# Fitting a minibinder to a Cof subfamily hydrolase

A protein surface that mixes exposed loop backbone, aromatic rings and charged side chains poses a chemical problem: a binder must cover nonpolar groups while compensating polar ones for the water they lose. The target here, a Cof subfamily protein of the haloacid dehalogenase superfamily from Pectinatus, presents such a surface to a helical minibinder of 84 residues.

Target sequence: MAIKLIVSDLDGTLLNSQKLVSETSINLMQKAAEQDVDVSIATGRMHACAAFFGREIHSKVPVISCNGGMVRTADTDELIYEKYIDDTVAEALLAFLFENDVYCSWYIGIKNLAPYFSWKMFPDYITVKTLNFIETGKAYKKYTHKITQFILRDNKKLPVDILAELEEKFGKYVSFQQNTGYTIDITPLATDKGTGLKLLAEYLGINQKEIMVLGDGDNDLPMFAYAGLSVAMGNAKNTVKEKATFVTADCDNDGVAAAIKKVLKI

Starting binder sequence: MSKVEKTLKILGEILKVLKKVSGQPKEVQEIIDVVEDVIEEIEKNGNIGYQKELAAGNKIFELLDELEGEDKKIEEALELLKEL

Backbone model:
Amino acid sequence: MAIKLIVSDLDGTLLNSQKLVSETSINLMQKAAEQDVDVSIATGRMHACAAFFGREIHSKVPVISCNGGMVRTADTDELIYEKYIDDTVAEALLAFLFENDVYCSWYIGIKNLAPYFSWKMFPDYITVKTLNFIETGKAYKKYTHKITQFILRDNKKLPVDILAELEEKFGKYVSFQQNTGYTIDITPLATDKGTGLKLLAEYLGINQKEIMVLGDGDNDLPMFAYAGLSVAMGNAKNTVKEKATFVTADCDNDGVAAAIKKVLKI
Amino acid sequence: MSKVEKTLKILGEILKVLKKVSGQPKEVQEIIDVVEDVIEEIEKNGNIGYQKELAAGNKIFELLDELEGEDKKIEEALELLKEL
């Protein structure tokens, strides 16, 4: 079957080490669109970031954010799909994090919440630039309904026993995903980029055999398992590369563009 | 005051604050260089292009992540950055 949808991970895949989408990658995605191949994004980042880069690649279909917990249009933020953590679990998790002085941020809808703003706890300029932020202070208990994701930042500084206790107390109710080595994303159970991709594909009426995906991390493996064609970045670890249909160049050498050129023969 | 003039003023204040950081860690010196390059681009061309803005901002955040310790002057400079 011919490819009709290309979905790319952001960090370490579509984004180079400078956190930019190259002009080469944008050009190849535009050429894909000229052949009626839709292009989109799947990321652990919040919707505002996913939408920003979705617009940069000229995506005309919804983008996948929050590690598959959210699917919205890039231009109008129209909600297609959202999954959230059970409110009782979310309340208990927030209380645990505050009691142990663990800085976190969390998402409700398209908003990012945290007890206070901290430059050190945000990964890059575009996150801060696109931030729709609520500083909760001590009033965090007012903001526990429909939490789609928690983000623990700078996790290298968390005590090992705190991490173990989090997993012991909450591991039956939420998923923990390590992202880029500096954050831990906490999502609803049965939430991953593969389930987000399946929802997007169903929304578009596109068969999984018509989908090409690209990624570099363990959180991209569910997309590899769902899509008919999976591509690992050159910068991915061997365990990710082994699960892909083929390996392309790294993110600093336009690996996404190279994969598109190879598959679409353009 | 035009948007360009306001932007240049804020960037100038950021530079003044950063130059007062104790010890002048390498990362702070590199942030100063990035801000100076942005100012020069705006003065020469009347604006800074979208890709250059993102590159500059991302570089500053990378350097902040590498920086050890905390300094109130760095926090002050970052508060000024929010106004851009």
């Amino acid at each position: 079957m011919a490819i009709k949808l290309i979905v790319s991970d952001l960090d370490g895949t579509l984004l180079n080490s400078q956190k930019l989408v190259s002009e080469t990658s944008i050009n190849l995605m535009q050429k894909a669109a000229e052949q009626d191949v839709d292009v989109s994004i799947a990321t652990g980042r919040m919707h505002a970031c996913a939408a920003f880069f979705g617009r940069e690649i000229h995506s005309k279909v919804p983008v996948i954010s929050c590690n598959g917990g959210m699917v919205r249009t890039a231009d109008t933020d129209e909600l297609i799909y959202e999954k959230y953590i059970d409110d009782t679990v979310a309340e208990a998790l927030l209380a645990f994090l505050f009691e142990n002085d663990v800085y976190c941020s969390w998402y409700i809808g398209i908003k990012n919440l945290a007890p206070y703003f901290s430059w050190k706890m945000f990964p890059d300029y575009i996150t801060v630039k696109t931030l729709n932020f609520i500083e909760t202070g001590k009033a965090y208990k007012k903001y526990t309904h429909k939490i789609t994701q928690f983000i623990l930042r700078d996790n290298k500084k968390l005590p090992v026993d705190i991490l173990a206790e989090l997993e012991e107390k909450f591991g039956k109710y939420v998923s923990f995903q390590q992202n880029t080595g500096y954050t831990i994303d906490i999502t609803p159970l049965a939430t991953d980029k593969g389930t987000g991709l399946k929802l997007l594909a169903e929304y578009l009426g596109i068969n999984q055999k018509e989908i090409m995906v690209l990624g570099d991390g363990d959180n991209d493996l569910p997309m590899f398992a769902y899509a008919g064609l999976s591509v690992a970045m050159g910068n991915a670890k061997n365990t990710v590369k082994e699960k892909a249909t083929f390996v392309t160049a790294d993110c600093d050498n336009d690996g996404v563009a190279a994969a598109i050129k190879k598959v679409l023969k353009i | 005051m035009s948007k360009v003039e306001k932007t240049l003023k804020i960037l100038g204040e950021i530079l003044k604050v950063l130059k007062k950081v104790s010890g002048q860690p390498k990362e702070v010196q590199e942030i100063i260089d990035v801000v100076e390059d942005v100012i020069e681009e705006i003065e020469k061309n009347g604006n800074i292009g979208y890709q250059k803005e993102l590159a500059a901002g991302n570089k500053i955040f990378e350097l902040l992540d590498e920086l050890e310790g905390e300094d109130k002057k760095i926090e002050e400079a970052l508060e000024l950055l929010k106004e851009l």

All structures and binding outcomes here are predictions, with no experimental measurements behind them. Each trial alters the working design, meaning the best binder so far, and is compared with it.

## Helices 3 and 4 against the target

Is Q51M a predicted gain or a loss for binding? Seemingly a large loss. In helix 3 of the starting binder, Gln51 only grazes the target's Leu20, Val21 and Glu56. Methionine replaces its amide with a largely nonpolar thioether, and the binder can no longer be placed reliably on the target. A polar tip may matter here, though such light contacts do not explain the size of the loss. Gln51 stays.

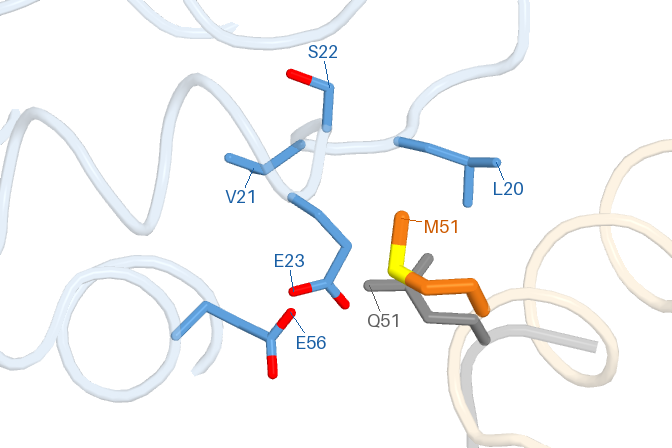
Q51M is shown near target Leu20, Val21, Glu23 and Glu56, with the old side chain gray, the new one orange and target residues blue. The close-ups each come from a single predicted structure, whose polar contacts are dashed; a bond that most other predictions lack is treated as absent in the text.

After L81E, is the binder expected to attach better than before? No, it is predicted to attach less well. Leu81, in binder helix 4, rests against the target's Trp119, whereas glutamate only brushes target Tyr125. The binder's Lys82 also loses its contact with Trp119. A carboxylate is probably a poor replacement for a hydrocarbon beside these rings, and the working design keeps leucine.

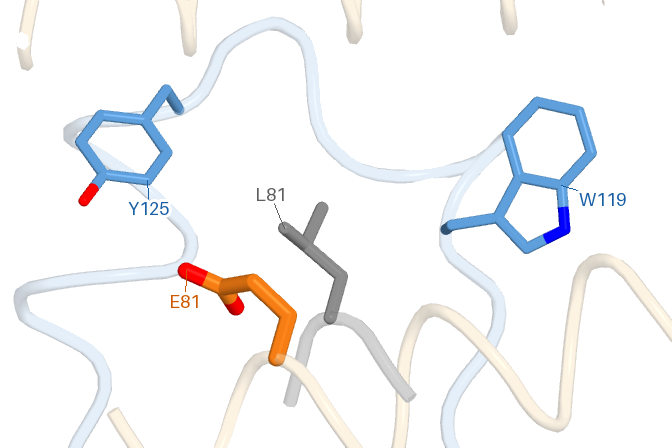
L81E is shown with the target's Trp119 and Tyr125.

If E53G and G57P were adopted together, would they be worth keeping? No, predicted binding declines sharply. In binder helix 3, Glu53 lies against and hydrogen-bonds to target Tyr125 and forms a salt bridge with target Lys129, while Gly57 just reaches Tyr125. The variant has no dependable bound arrangement. Glycine removes the interacting side chain and proline tends to disrupt helices, so either could be responsible. Both are discarded.

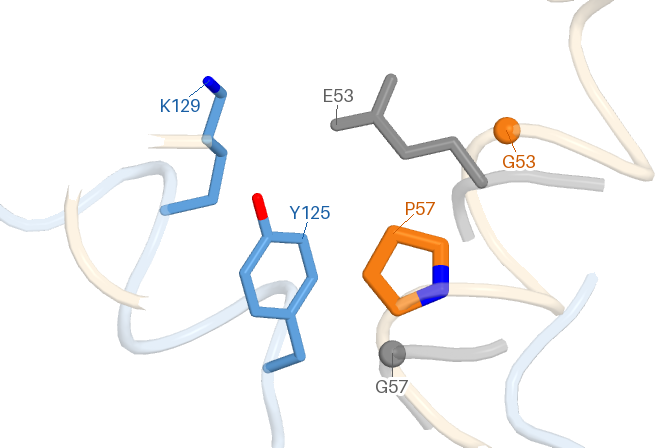
E53G and G57P are shown with the target's Tyr125 and Lys129.

What is the verdict on G57A with K82L? Favourable: computed binding improves. Alanine adds a methyl group to helix 3 that settles against target Tyr125. In helix 4, Lys82 lies against target Phe117 and Trp119, whereas Leu82 meets Tyr125, Val128 and Lys129 and makes a backbone hydrogen bond to Lys129. Binder Leu81 also gains contact with Tyr125, while binder Glu53 loses its interactions with Tyr125 and Lys129. Nonpolar cover around the tyrosine may outweigh those losses, although neither substitution can be credited alone. Both enter the working design.

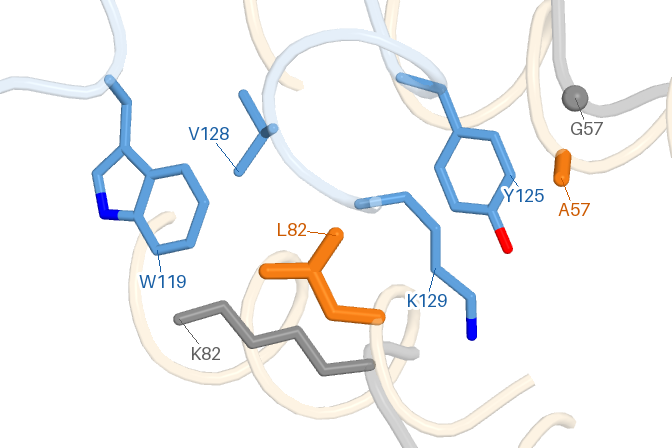
G57A and K82L are shown with target Trp119, Tyr125, Val128 and Lys129, the old binder laid onto the new pose.

## The rim of the interface

Would L67Q with L84A make a stronger or a weaker candidate for binding? Weaker, the prediction suggests. Binder Leu67, at the end of helix 3, skims target Lys120, and the terminal Leu84 skims target Tyr125 and Lys129. Neither replacement holds a lasting contact.

Elsewhere, binder Phe61 and Leu64 gain contact with target Trp119, and binder Asp71 forms a salt bridge with Lys120. However, Phe61 leaves target Val128, and binder Leu82 loses its backbone bond to Lys129. The replaced leucines may help position the helices, but these mixed changes give no clear cause. Both leucines remain.

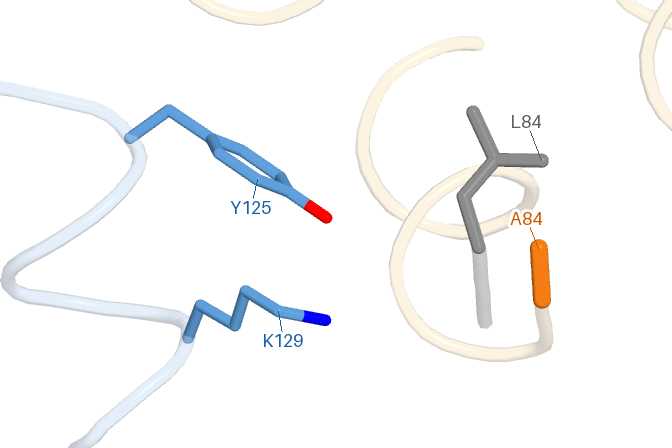
L84A is shown with the target's Tyr125 and Lys129.

## Helix 3 and the target's loop backbone

How does binding shift, if at all, with N58W? It is predicted to shift far downward. Binder Asn58, midway along helix 3, hydrogen-bonds to the backbone of target Gln18. With tryptophan there, no convincing complex emerges. A small amide can approach a loop closely, whereas a bulky indole probably cannot fit with the same bonding geometry. Asn58 is retained.

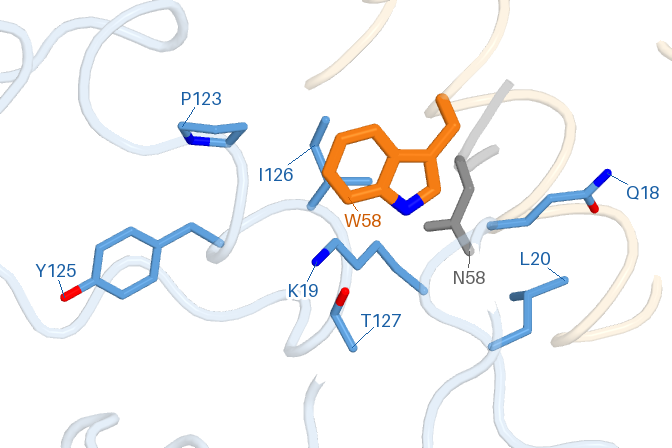
N58W is shown with target residues including Gln18, Lys19, Leu20 and Tyr125.

Does F61Y amount to a gain or a loss in modelled binding? Seemingly a gain. Phe61, in binder helix 3, already sits against target Asp124, Tyr125 and Val128. Tyrosine preserves those contacts, adds target Trp119 and Pro123, and hydrogen-bonds to the backbone of target Phe122. Binder Glu68 also comes to rest on Trp119. The only chemical addition is a hydroxyl, which plausibly anchors the ring to the loop without sacrificing its packing. Tyr61 joins the working design.

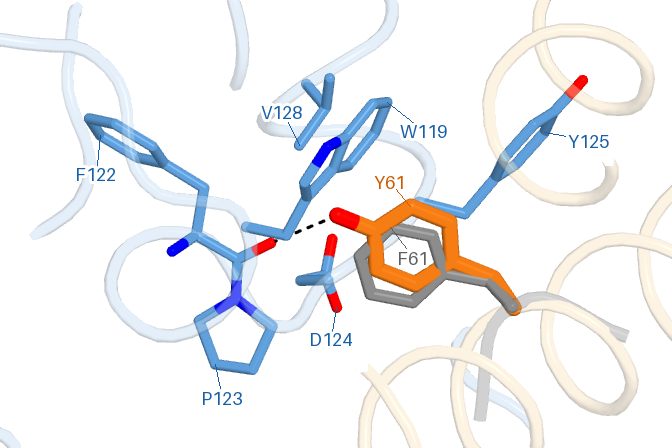
F61Y is shown with target Trp119, Phe122, Pro123, Asp124, Tyr125 and Val128.

With Q51R and Y61F, does the modelled binder attach better? No, it is computed to attach less well. In the working design, Gln51 hydrogen-bonds to the backbone of target Val21 and lies against target Glu23. Arginine keeps both interactions and adds a salt bridge to target Glu56. Phenylalanine at binder position 61 gives up the bond to target Phe122 and the contact with Pro123.

Binder Glu68 and Glu75 also leave target Trp119, though binder Leu67 gains a backbone bond to target Lys120. The previous trial makes removal of the hydroxyl a likely cause, leaving arginine's own effect uncertain. Neither substitution is kept.

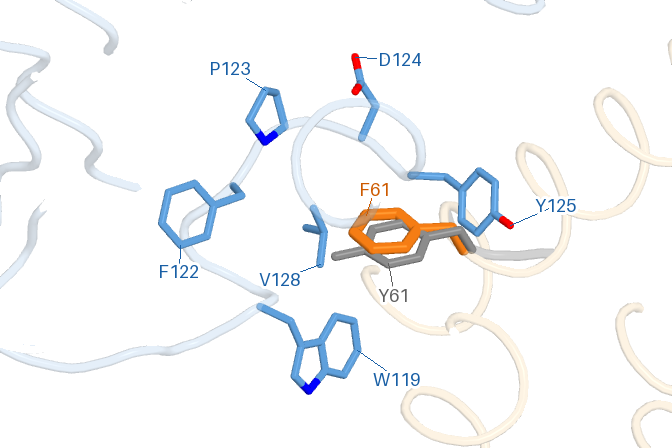
Y61F is shown with target Trp119, Phe122, Pro123, Asp124, Tyr125 and Val128.

Would N58F and L84Y be worth adopting as a pair? No, computed binding falls steeply. Binder Asn58 now hydrogen-bonds to the backbone of target Gln18 and Lys19, while phenylalanine merely leans on Lys19. At the binder's end, Tyr84 loses leucine's faint contacts and finds no regular partner.

Binder Glu53 regains its polar links to target Tyr125 and Lys129, and binder Tyr50 trades a hydrogen bond to target Glu56 for contact with Phe52. Binder Gln51 and Ala55 stop packing against target Glu23 and Leu20, respectively. Taken with N58W, this suggests that a ring cannot stand in for the amide, though L84Y may contribute. The pair is dropped.

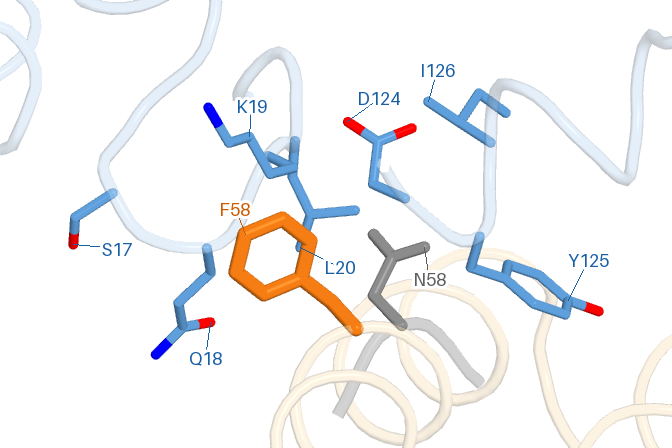
N58F is shown with target residues including Gln18, Lys19, Leu20 and Tyr125.

What is the verdict on Q51F? Unfavourable, with much weaker predicted binding. Phenylalanine keeps the contact that binder Gln51 makes with target Glu23 and reaches target Ile26, but it cannot supply the hydrogen bond to the backbone of target Val21. As with methionine, nonpolar surface appears to be a poor exchange for a hydrogen-bonding group. The working design keeps Gln51.

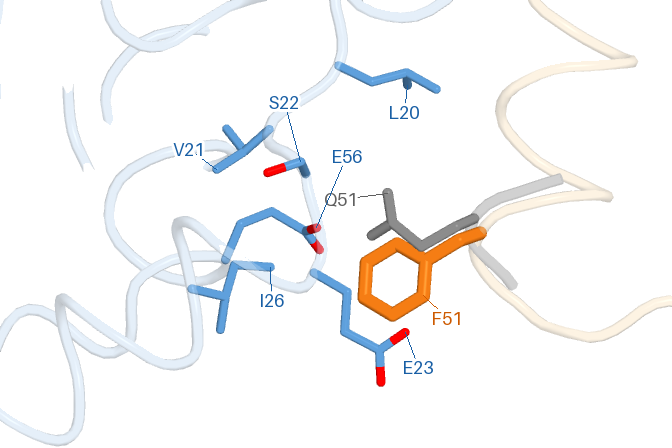
Q51F is shown with target residues including Val21, Glu23 and Ile26.

## Around the target's Trp119 and Tyr125

Do E68L and L82I yield a stronger or a weaker candidate? Stronger, by prediction. Glu68, in the binder loop after helix 3, contacts target Trp119, and leucine extends that contact to target Lys120. In helix 4, Ile82 keeps what Leu82 has in the working design: packing against target Trp119, Tyr125 and Val128, and the backbone bond to Lys129.

Binder Asp65 loses a backbone bond to Lys120, and binder Glu79 leaves Trp119. Leucine may suit the indole and the hydrocarbon stem of lysine better than glutamate does, but the two substitutions are not tested apart. Both are carried forward.

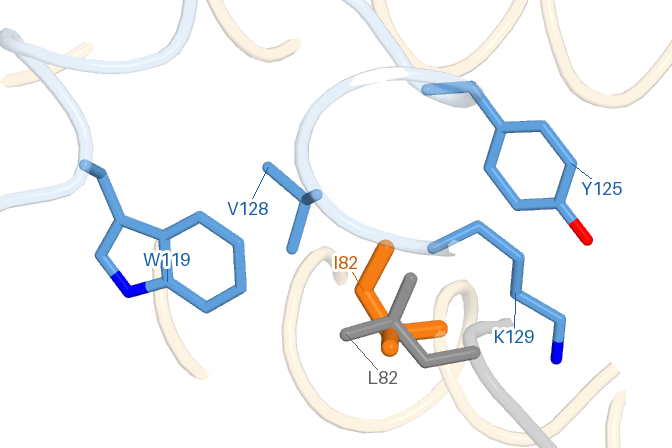
L82I is shown with target Trp119, Tyr125, Val128 and Lys129.

Which way, if any, does binding move with A57S and L78I? It moves steeply downward in the prediction. Ser57 in binder helix 3 still meets target Tyr125, and Ile78 in helix 4 still meets target Trp119, so their direct contacts do not explain the result. Nearby, binder Leu54 loses target Ile126 and binder Tyr61 loses Trp119, although binder Glu79 regains that ring. A polar hydroxyl or a branch nearer the backbone may unsettle the surrounding fit. Ala57 and Leu78 stay.

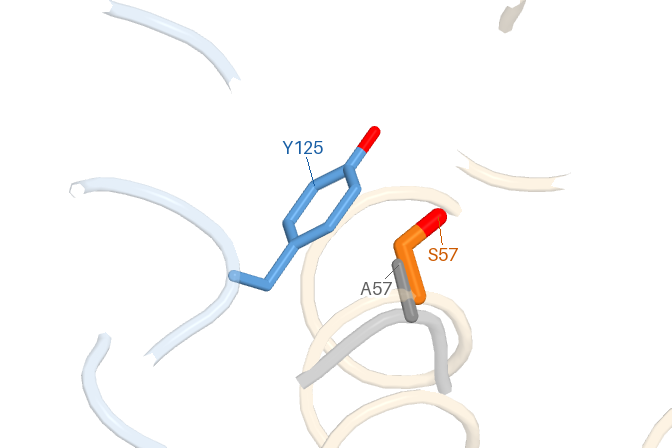
A57S is shown with the target's Tyr125.

## Beside the target's Leu20 and Val21

Is Q51I with L68W a gain or a loss for expected binding? Seemingly a heavy loss. Binder Gln51 bonds to the backbone of target Val21 and binder Leu68 covers target Trp119 and Lys120, but the variant has no trustworthy placement from which to read new contacts. Isoleucine lacks a hydrogen-bonding side chain, which fits the results for methionine and phenylalanine at position 51. Tryptophan might also crowd the loop, and the effects cannot be separated. Neither is adopted.

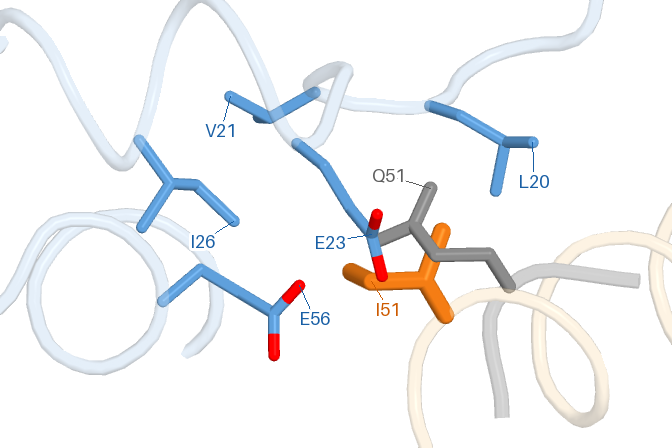
Q51I is shown with target Leu20, Val21, Glu23, Ile26 and Glu56.

After L54P and E83Q, is the binder predicted to attach better? No, its modelled attachment is far poorer. Leu54 in binder helix 3 bridges target Leu20, Tyr125 and Ile126, whereas proline scarcely reaches Leu20. Position 83 in helix 4 only brushes target Lys129 with either side chain.

Binder Tyr50 loses its hold on target Glu56 and binder Gln51 leaves target Glu23, while binder Leu84 gains a backbone bond to Lys129. Proline is the likelier cause, since it removes packing and can distort the helix, but it is not tested alone. Both substitutions are rejected.

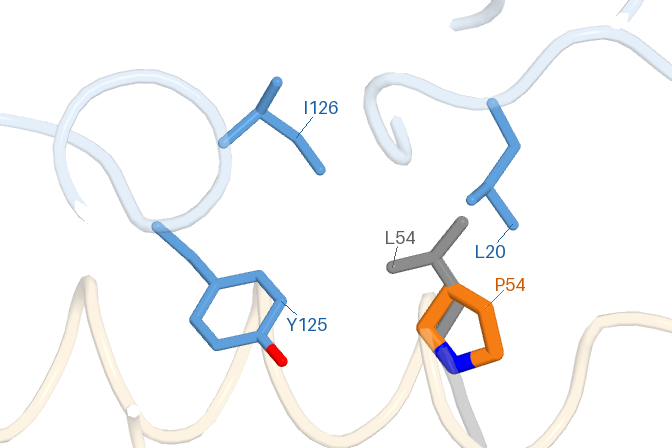
L54P is shown with target Leu20, Tyr125 and Ile126.

## The interface as a whole

The best design overall carries G57A, F61Y, E68L and K82I relative to the start. It is predicted to bind far better than the starting binder, and its interface is modelled with confidence.

Final binder sequence: MSKVEKTLKILGEILKVLKKVSGQPKEVQEIIDVVEDVIEEIEKNGNIGYQKELAAANKIYELLDELLGEDKKIEEALELLIEL

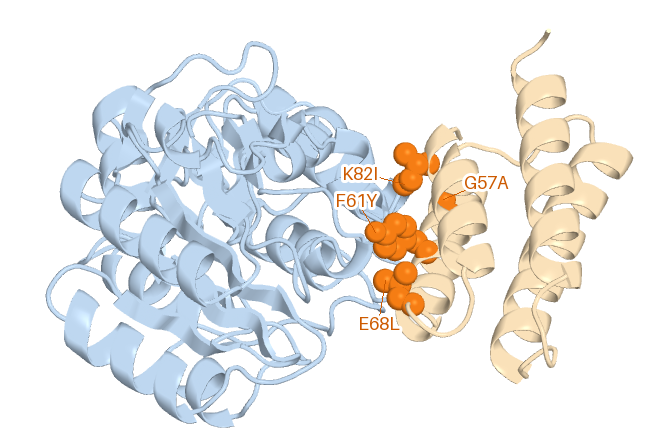
The whole final complex is shown with the target pale blue, the binder pale orange and the side chains that differ from the start as orange spheres.

The predictions favor a binder whose helix 3 offers hydrogen-bonding side chains to the target's loop backbone: Gln51 to target Val21, the compact Asn58 to target Gln18 and Lys19, and Tyr61 to target Phe122. Binder Tyr50 adds a hydrogen bond to target Glu56.

Around these, they favor closely fitting nonpolar side chains. Binder Leu54 spans target Leu20, Tyr125 and Ile126, with the small Ala55 and Ala57 alongside. Binder Leu68, Leu78, Leu81 and Ile82 cover the patch formed by target Trp119, Tyr125 and Val128.

The predictions argue against nonpolar replacements at binder position 51, aromatic rings at 58, loss of the hydroxyl at 61 and a negative charge at 81. On the less certain evidence of paired substitutions, they also discourage proline within helix 3, serine at 57 together with isoleucine at 78, and glutamine at 67 together with alanine at 84.